Q: The target is a host attachment protein from an Atribacteria bacterium, possibly just one domain of it.

Target sequence: MEKLFGLWVDHEKAIIVSLIDGSHKVTNVESDIEGRFRLKGGSRSNTPWGIQSATSESKRDFRYIKHLNIYFQHIIDLLKDAKQIYIFGPGEAKFELKKKIEKNNILLDKISDIETTDKLTEPQIVAKVKKYFEEE

Starting minibinder: QSEEEIKELAEEIEILIFMIVALMQEPGNEEEIQNLLREIDALEDQIIAIMEEMKEEEEEHHQ

The two are predicted to dock like this:
């Protein structure tokens, strides 16, 4: 049976709720891939003055984009069995995720709603997803 | 041409991202994921170098 998914998403994390035969499962996805895998980049010297002046801004942009791409792709992979997807959250991340789903994935027509909300606790997110997919 | 080279590097990065996400499905792949992230960093550095070369070339022809 295909799954019903609801997720709260911002640029730092996503809380994904799947509904399975009267119960639910919560999966957390974090955007900070470098912190999660304890990359050695944290000891980077802060003294490369002048040599690659244009490149320091570009490297920061690429790092941010890389993190977002991995983060969104990870979310999409977790949604691969979806029958319906309900997306909500406080900022632009939900719209950016929607664009990536529509551009590169077979989940195109599975997004049933996208809603702006404030920050929510995990219990509030679970309740919101259950309410959305439960008729009531 | 430089634009084609950037496109090829970007495509390779996309493949590496897909591999990272696949490896994230199971625990125990942390070192391999770290290696792939370092490969992406190296490819991004190459793209940046090409973009800087293109910018210098353009400035020389705008005189």
């Amino acid at each position: 049976m295909e799954k019903l998914f609801g997720l709260w998403v911002d640029h730092e994390k996503a809380i994904i709720v799947s509904l399975i035969d009267g119960s639910h499962k919560v999966t957390n996805v974090e955007s900070d891939i470098e912190g999660r895998f304890r990359l050695k980049g944290g000891s980077r010297s802060n003294t490369p003055w002048g040599i690659q002046s244009a490149t320091s801004e570009s490297k920061r942009d690429f790092r941010y984009i890389k993190h977002l791409n991995i983060y969104f792709q990870h979310i999409i992979d977790l949604l691969k069995d979806a029958k319906q997807i309900y997306i909500f959250g406080p900022g632009e991340a939900k719209f950016e995720l929607k664009k990536k789903i529509e551009k590169n994935n077979i989940l195109l027509d599975k997004i049933s709603d996208i809603e702006t909300t404030d920050k929510l606790t995990e219990p509030q997110i679970v309740a919101k997803v259950k309410k959305y997919f439960e008729e009531e | 041409q430089s634009e084609e080279e950037i496109k090829e590097l970007a495509e390779e990065i996309e493949i590496l991202i897909f591999m990272i996400v696949a490896l994230m499905q199971e625990p125990g792949n942390e070192e391999e994921i770290q290696n792939l992230l370092r490969e992406i960093d190296a490819l991004e550095d190459q793209i940046i170098a090409i973009m800087e070369e293109m910018k210098e070339e353009e400035e020389e022809h705008h005189q």

A: All structures and changes in binding here are computed, not measured.

Q: The first step makes V21S, M24L and I40E in the binder. On helix 1, V21 packs against target Q73, H74 and D77, and M24 against target I33, F37 and H74. On helix 2, I40 meets target K66. Which way, if any, does predicted binding move?

A: Downward, with no reliable pose. Serine and glutamate replace hydrophobic side chains and may weaken the packing, but the three effects can't be separated.

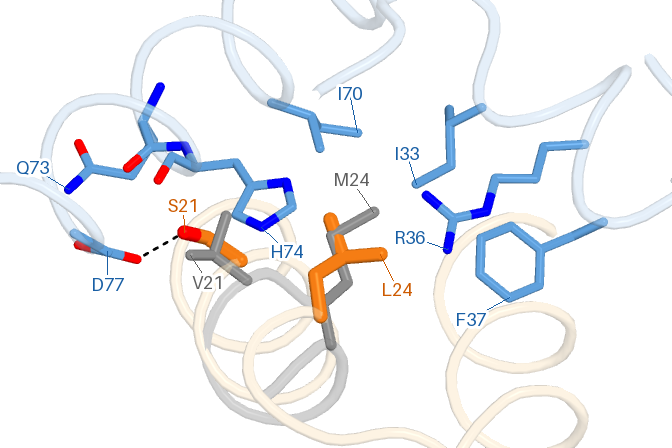
M24L and V21S near target I33, F37, H74 and D77, with old side chains gray, new ones orange and target residues blue. In every panel, a dashed line is a polar contact in that particular model; the discussion ignores those that don't recur across predictions.

Q: On helix 2, L37 lies against target L39 and K66, while I47 grazes target F62. Can L37T with I47V be regarded as beneficial?

A: No, the pair is predicted to be highly detrimental, and the complex becomes uncertain. Both side chains shrink, and the more engaged L37 is plausibly the greater loss.

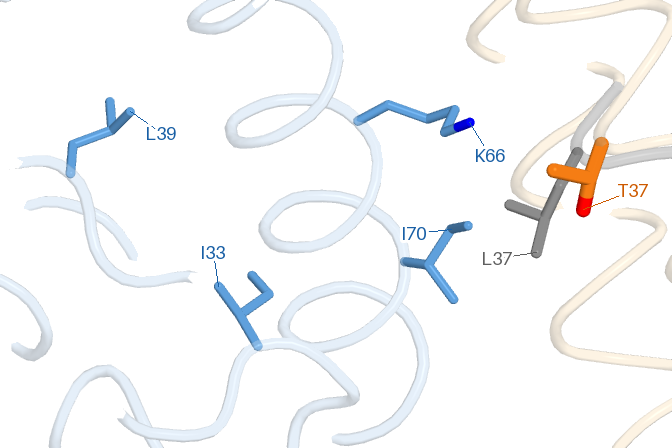
L37T with target I33, L39, K66 and I70.

Q: Binder D41 forms a salt bridge with target K66 but sits near the like charge of target E34. Would D41E mature affinity?

A: No, predicted affinity stays about flat. The longer glutamate touches target G42 instead, so losing the bridge may be offset by escaping the repulsion. The parent sequence is unchanged.

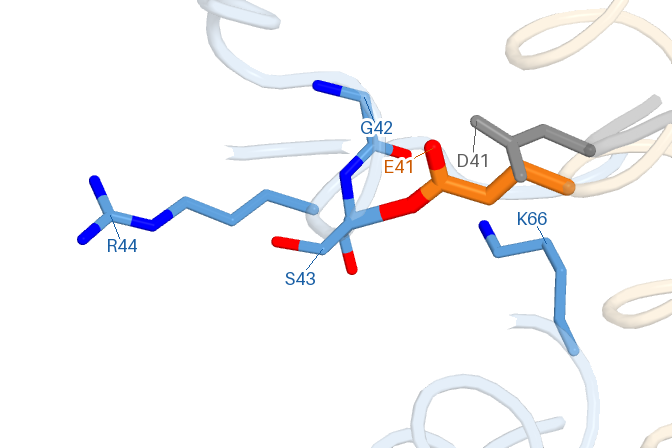
D41E with target G42, S43, R44 and K66.

Q: Would ordering I40A, D41N, E44K and E52R give me a better binder? Along helix 2, I40 and D41 engage target K66, E44 rests on target F62, and E52 brushes target A54 and T55.

A: No, a much worse one by prediction, with no dependable docking. Removing acids and adding bases probably suits this stretch of the target badly, since it carries K59, R63 and K66.

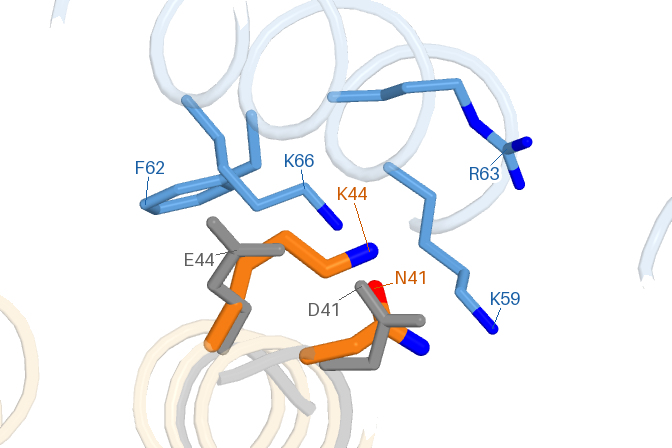
D41N and E44K overlaid on the parent's pose, near target K59, F62, R63 and K66.

Q: If we introduce Q25I, I40M and E60A, should we expect improvement? Binder Q25 hydrogen-bonds to target D77, I40 packs on target K66, and E60 has no lasting contact.

A: No, expect no meaningful change. I25 and A60 find no stable partner, while binder I17 picks up target Q73. M40 still lies along target K66, suggesting that another hydrophobic side chain can serve there. The parent sequence stays.

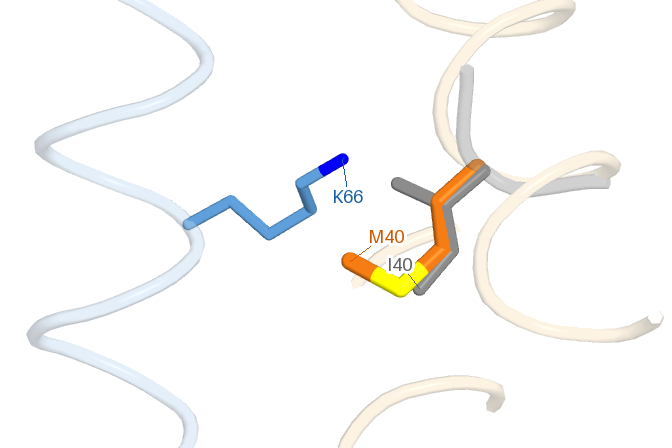
I40M beside target K66.

Q: Is the combination V21A, Q25I, D41Q and E44D bad news? V21 sits against target Q73, H74 and D77, Q25 bonds to target D77, D41 pairs with target K66, and E44 touches target F62.

A: Yes, the prediction is very bad news, and the placement is unreliable. Q25I was tolerated in the previous step, so suspicion falls on the shorter side chains at 21 and 44 and the lost charge at 41.

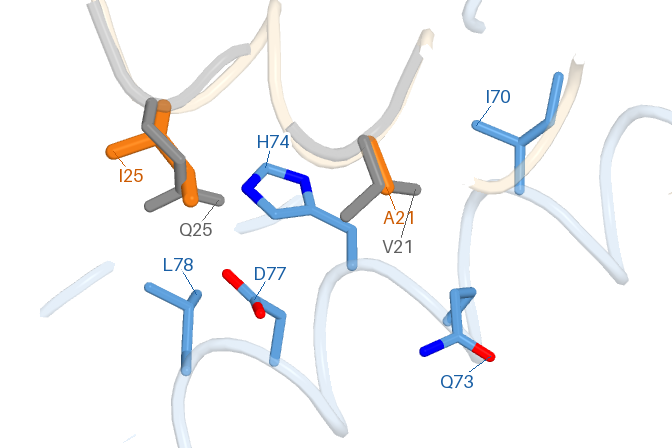
V21A and Q25I overlaid on the parent's pose, near target Q73, H74, D77 and L78.

Q: Binder M24 contacts target I33, F37 and H74. In what direction would M24L alone move binding?

A: Upward, in the prediction, and this becomes the parent sequence. Leucine keeps the same partners and, being less flexible, may settle among them at less cost. The first step's decline therefore probably came from V21S, I40E or both.

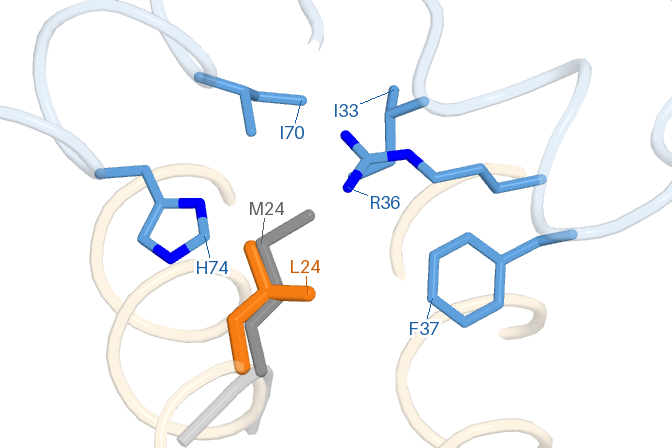
M24L among target I33, F37 and H74.

Q: Are L24E, I33S, L37F and I48M beneficial together? Binder L24 touches target I33, F37 and H74, and binder I33 also meets target F37. L37 lies on target L39 and K66, and I48 on target S58, K59 and F62.

A: No, they are computed to be severely detrimental, leaving no convincing complex. A charge at 24 and a small polar group at 33 probably spoil the hydrophobic cluster around target F37, though the other mutations may contribute.

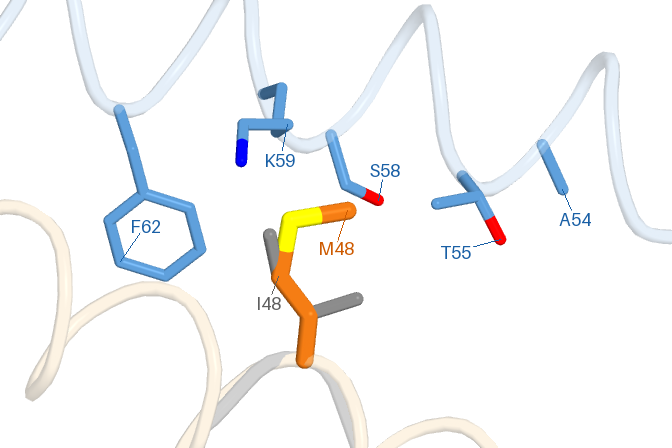
I48M overlaid on the parent's pose, near target S58, K59 and F62.

Q: Binder Q25 hydrogen-bonds to target D77, Q34 bonds to the backbone of target F37 and touches target L39, and E44 rests on target F62. Would Q25K, Q34T and E44I count as affinity maturation?

A: No, they sharply erode predicted affinity, and no pose is trustworthy. Threonine may be too short for glutamine's contacts, and isoleucine removes an acid near the target's basic residues.

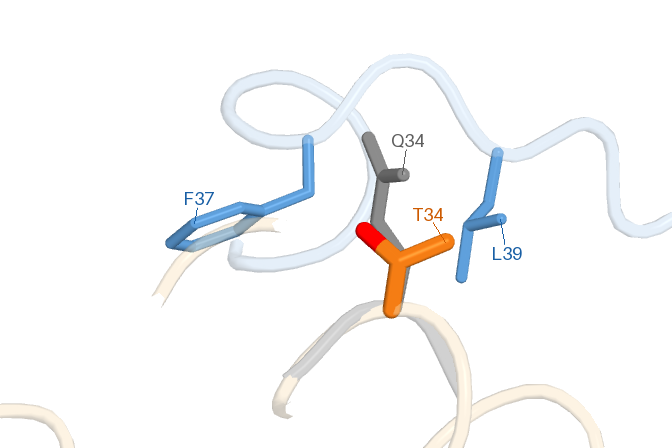
Q34T overlaid on the parent's pose, near target F37 and L39.

Q: K55, late in the binder's second helix, makes no steady contact. Would ordering K55F get me a better binder?

A: No, a worse one is predicted. Phenylalanine doesn't engage the target either, so the contacts leave this decline unexplained.

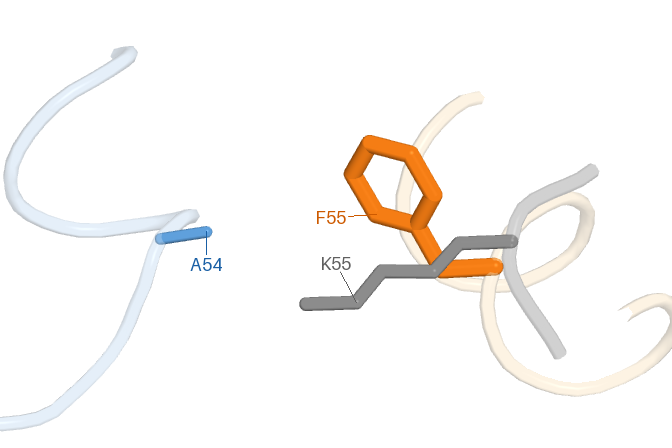
K55F with target A54.

Q: Should we expect improvement from I33T, Q34M, D41A and E44K? Binder I33 and Q34 engage target F37, Q34 also touches target L39, D41 pairs with target K66, and E44 meets target F62.

A: No, expect a steep decline and an uncertain pose. As with the earlier set containing E44K, helix 2 loses two acids and gains a base, which the target's positive patch probably disfavors. Q34M can't be judged in this company.

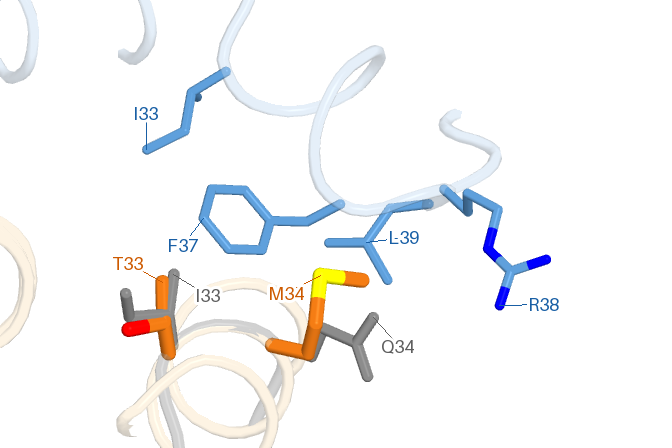
Q34M and I33T overlaid on the parent's pose, near target I33, F37 and L39.

Q: Are V21K, E30G, I40D and E52L bad news? V21 packs on target Q73, H74 and D77, E30 on target F37, and I40 on target K66. E52 has no regular partner.

A: Yes, very bad news for predicted binding, with no credible docking. Charges replace hydrophobic contacts at 21 and 40, and glycine may loosen helix 2. Any of these could be responsible.

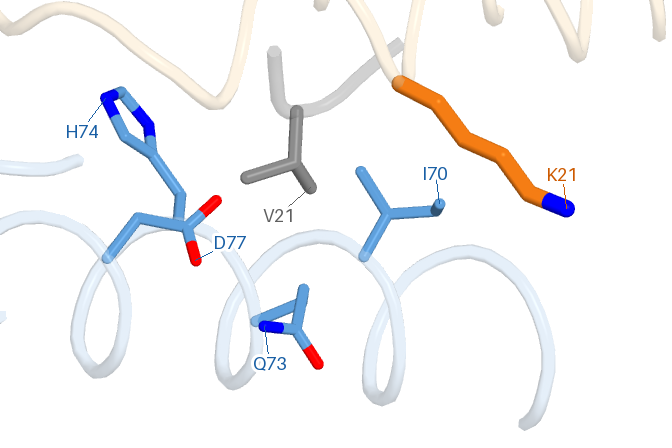
V21K near target I70, Q73, H74 and D77.

Q: Where would E14D, F18H and Q34M take binding? On helix 1, E14 is free of the target and F18 touches target Q73. On helix 2, Q34 bonds to the target's F37 backbone and meets its L39.

A: Upward, as modelled, and all three enter the parent sequence. D14 stays free and H18 keeps target Q73. M34 trades the hydrogen bond for packing on target E34 and F37, while binder L37 shifts from target L39 to E34. That repacking may help, but no single mutation can be credited.

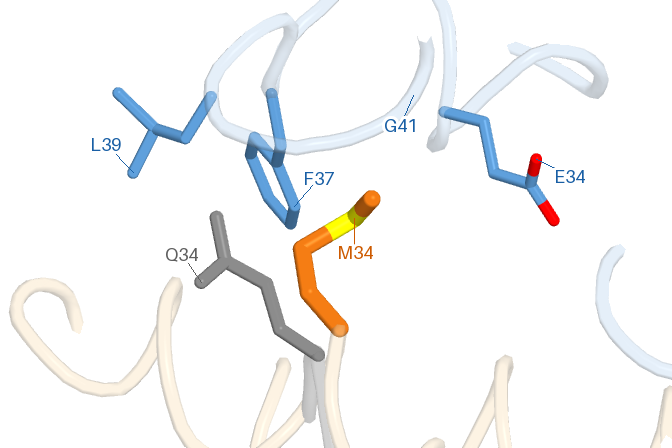
Q34M with target E34, F37 and L39.

Q: Can Q1S, I20T, E26Q and P27G be regarded as beneficial? Binder I20 packs on target I70. Loop residues Q1 and P27, and E26 at the end of helix 1, have no stable contacts.

A: Yes, the set is predicted to be beneficial and is carried forward. T20 keeps target I70, and the other three remain unengaged. Binder V21 gains target I70 and D41 gains target R63, while the Q25 bond to target D77 and the D45 bridge to target K59 disappear. The changed turn may let the helices settle differently, though the cause isn't isolated.

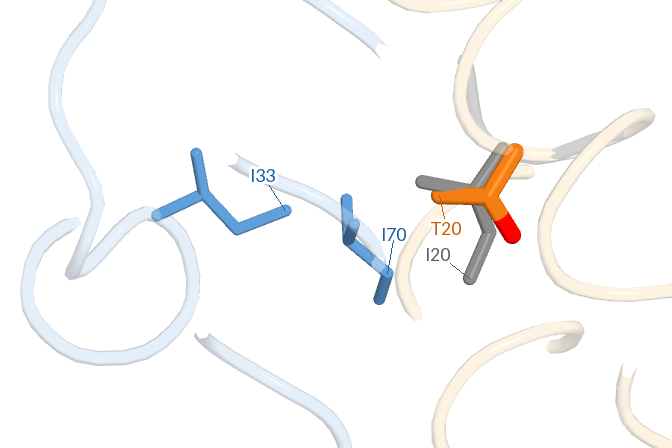
I20T beside target I33 and I70.

Q: Binder Q25 now only skims target H74, D77 and L78, and E32 on helix 2 has no steady contact. Would Q25I with E32Q mature affinity?

A: Yes, predicted affinity matures, giving a new parent sequence. I25 packs against H74, D77 and L78, while Q32 stays off the target. Earlier, Q25I cost a hydrogen bond and found no partner. With that bond already gone and this patch in reach, isoleucine plausibly pays off, although E32Q may contribute.

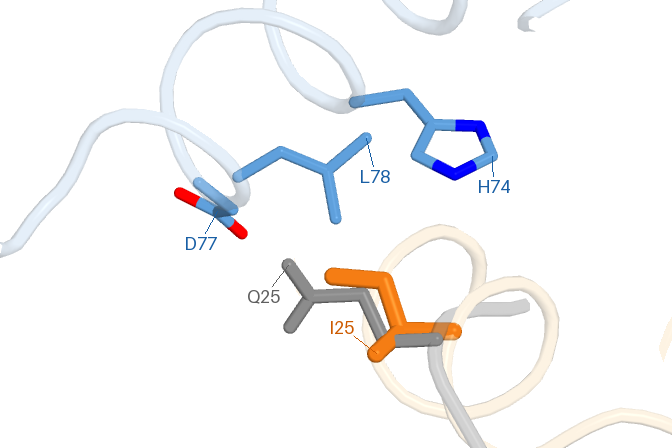
Q25I against target H74, D77 and L78.

Q: Would ordering E30H, I33V, L37W and D45L give me a better binder? Binder E30 and I33 touch target F37, and E30 also pairs with target K40. L37 packs on target I33, E34 and K66, and D45 pairs with target R63.

A: No, the predicted binder is far worse. W37 adds target L39, H67 and I70 and a hydrogen bond to target E34. H30 and V33 keep target F37, L45 meets target K59, and binder E44 gains a bridge to target K66. However, the bridges from binder positions 30, 41 and 45 to target K40 and R63 vanish, and M34 loses target F37. Those losses may outweigh the tryptophan's extra packing.

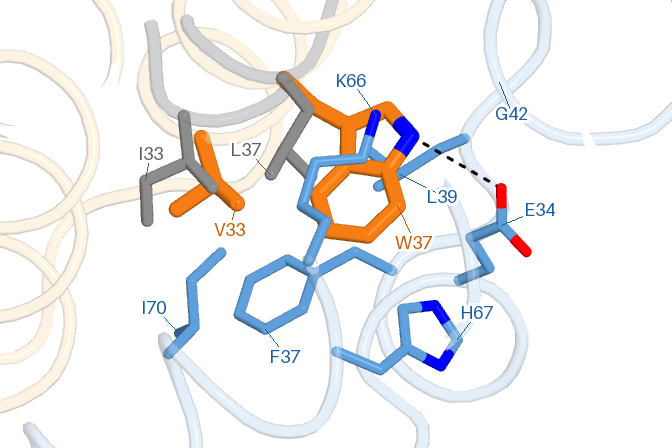
L37W and I33V near target E34, F37, L39, K66 and I70.

Q: If we introduce I25M, E30G, E44R and D45Y, should we expect improvement? I25 packs on target H74, D77 and L78, and E30 engages target F37 and K40. E44 and D45 both pair with target R63, and E44 also touches target F62.

A: No, expect a large decline, with no well-defined pose. Three salt-bridging acids go, and the new arginine would probably repel target R63.

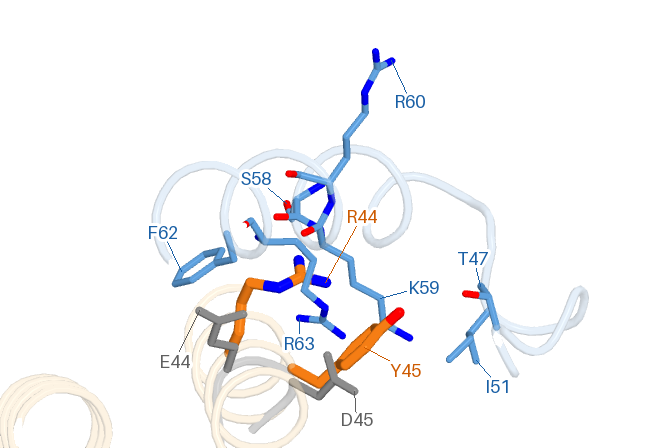
D45Y and E44R overlaid on the parent's pose, near target K59, F62 and R63.

Q: Which design is best overall?

A: The one carrying Q1S, E14D, F18H, I20T, M24L, Q25I, E26Q, P27G, E32Q and Q34M. It has a confidently modelled interface and is predicted to bind far better than the starting design.

Final sequence: SSEEEIKELAEEIDILIHMTVALLIQGGNEEQIMNLLREIDALEDQIIAIMEEMKEEEEEHHQ

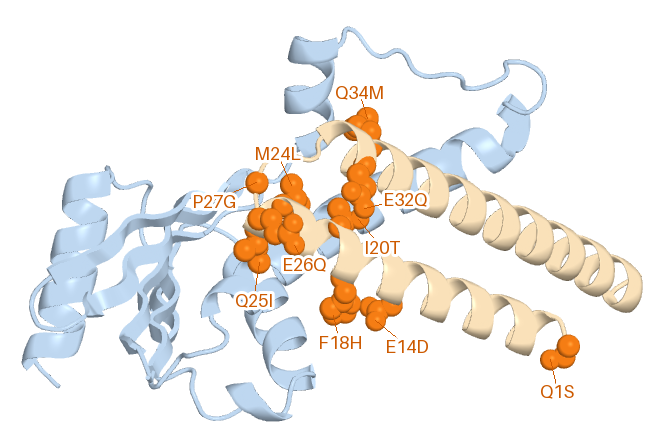
The final complex, with the target pale blue, the binder pale orange and side chains that differ from the start as orange spheres.

Q: What does this target want from a binder?

A: On helix 1, the predictions favor hydrophobic side chains at I17, V21, L24 and I25, covering target I33, I70, H74, D77 and L78. Leucine at 24 is the only gain traced to a single mutation, and isoleucine at 25 seems to depend on its surroundings. Polar H18 and T20 fit alongside.

On helix 2, they favor nonpolar packing from binder I33, M34 and L37 around target I33, E34 and F37, from isoleucine or methionine at 40 against target K66, and from I47, I48 and M51 around target F62. They also favor acids facing the target's bases: binder E30 for K40, and D41, E44 and D45 for R63 and K66. Glutamate is tolerated at 41.

The predictions disfavor removing those acids, placing a base at 44, shrinking or charging 21, 24, 33 or 40, and swapping L37 for threonine or an aromatic ring. These warnings come from combined mutations, so they are less certain for any one position.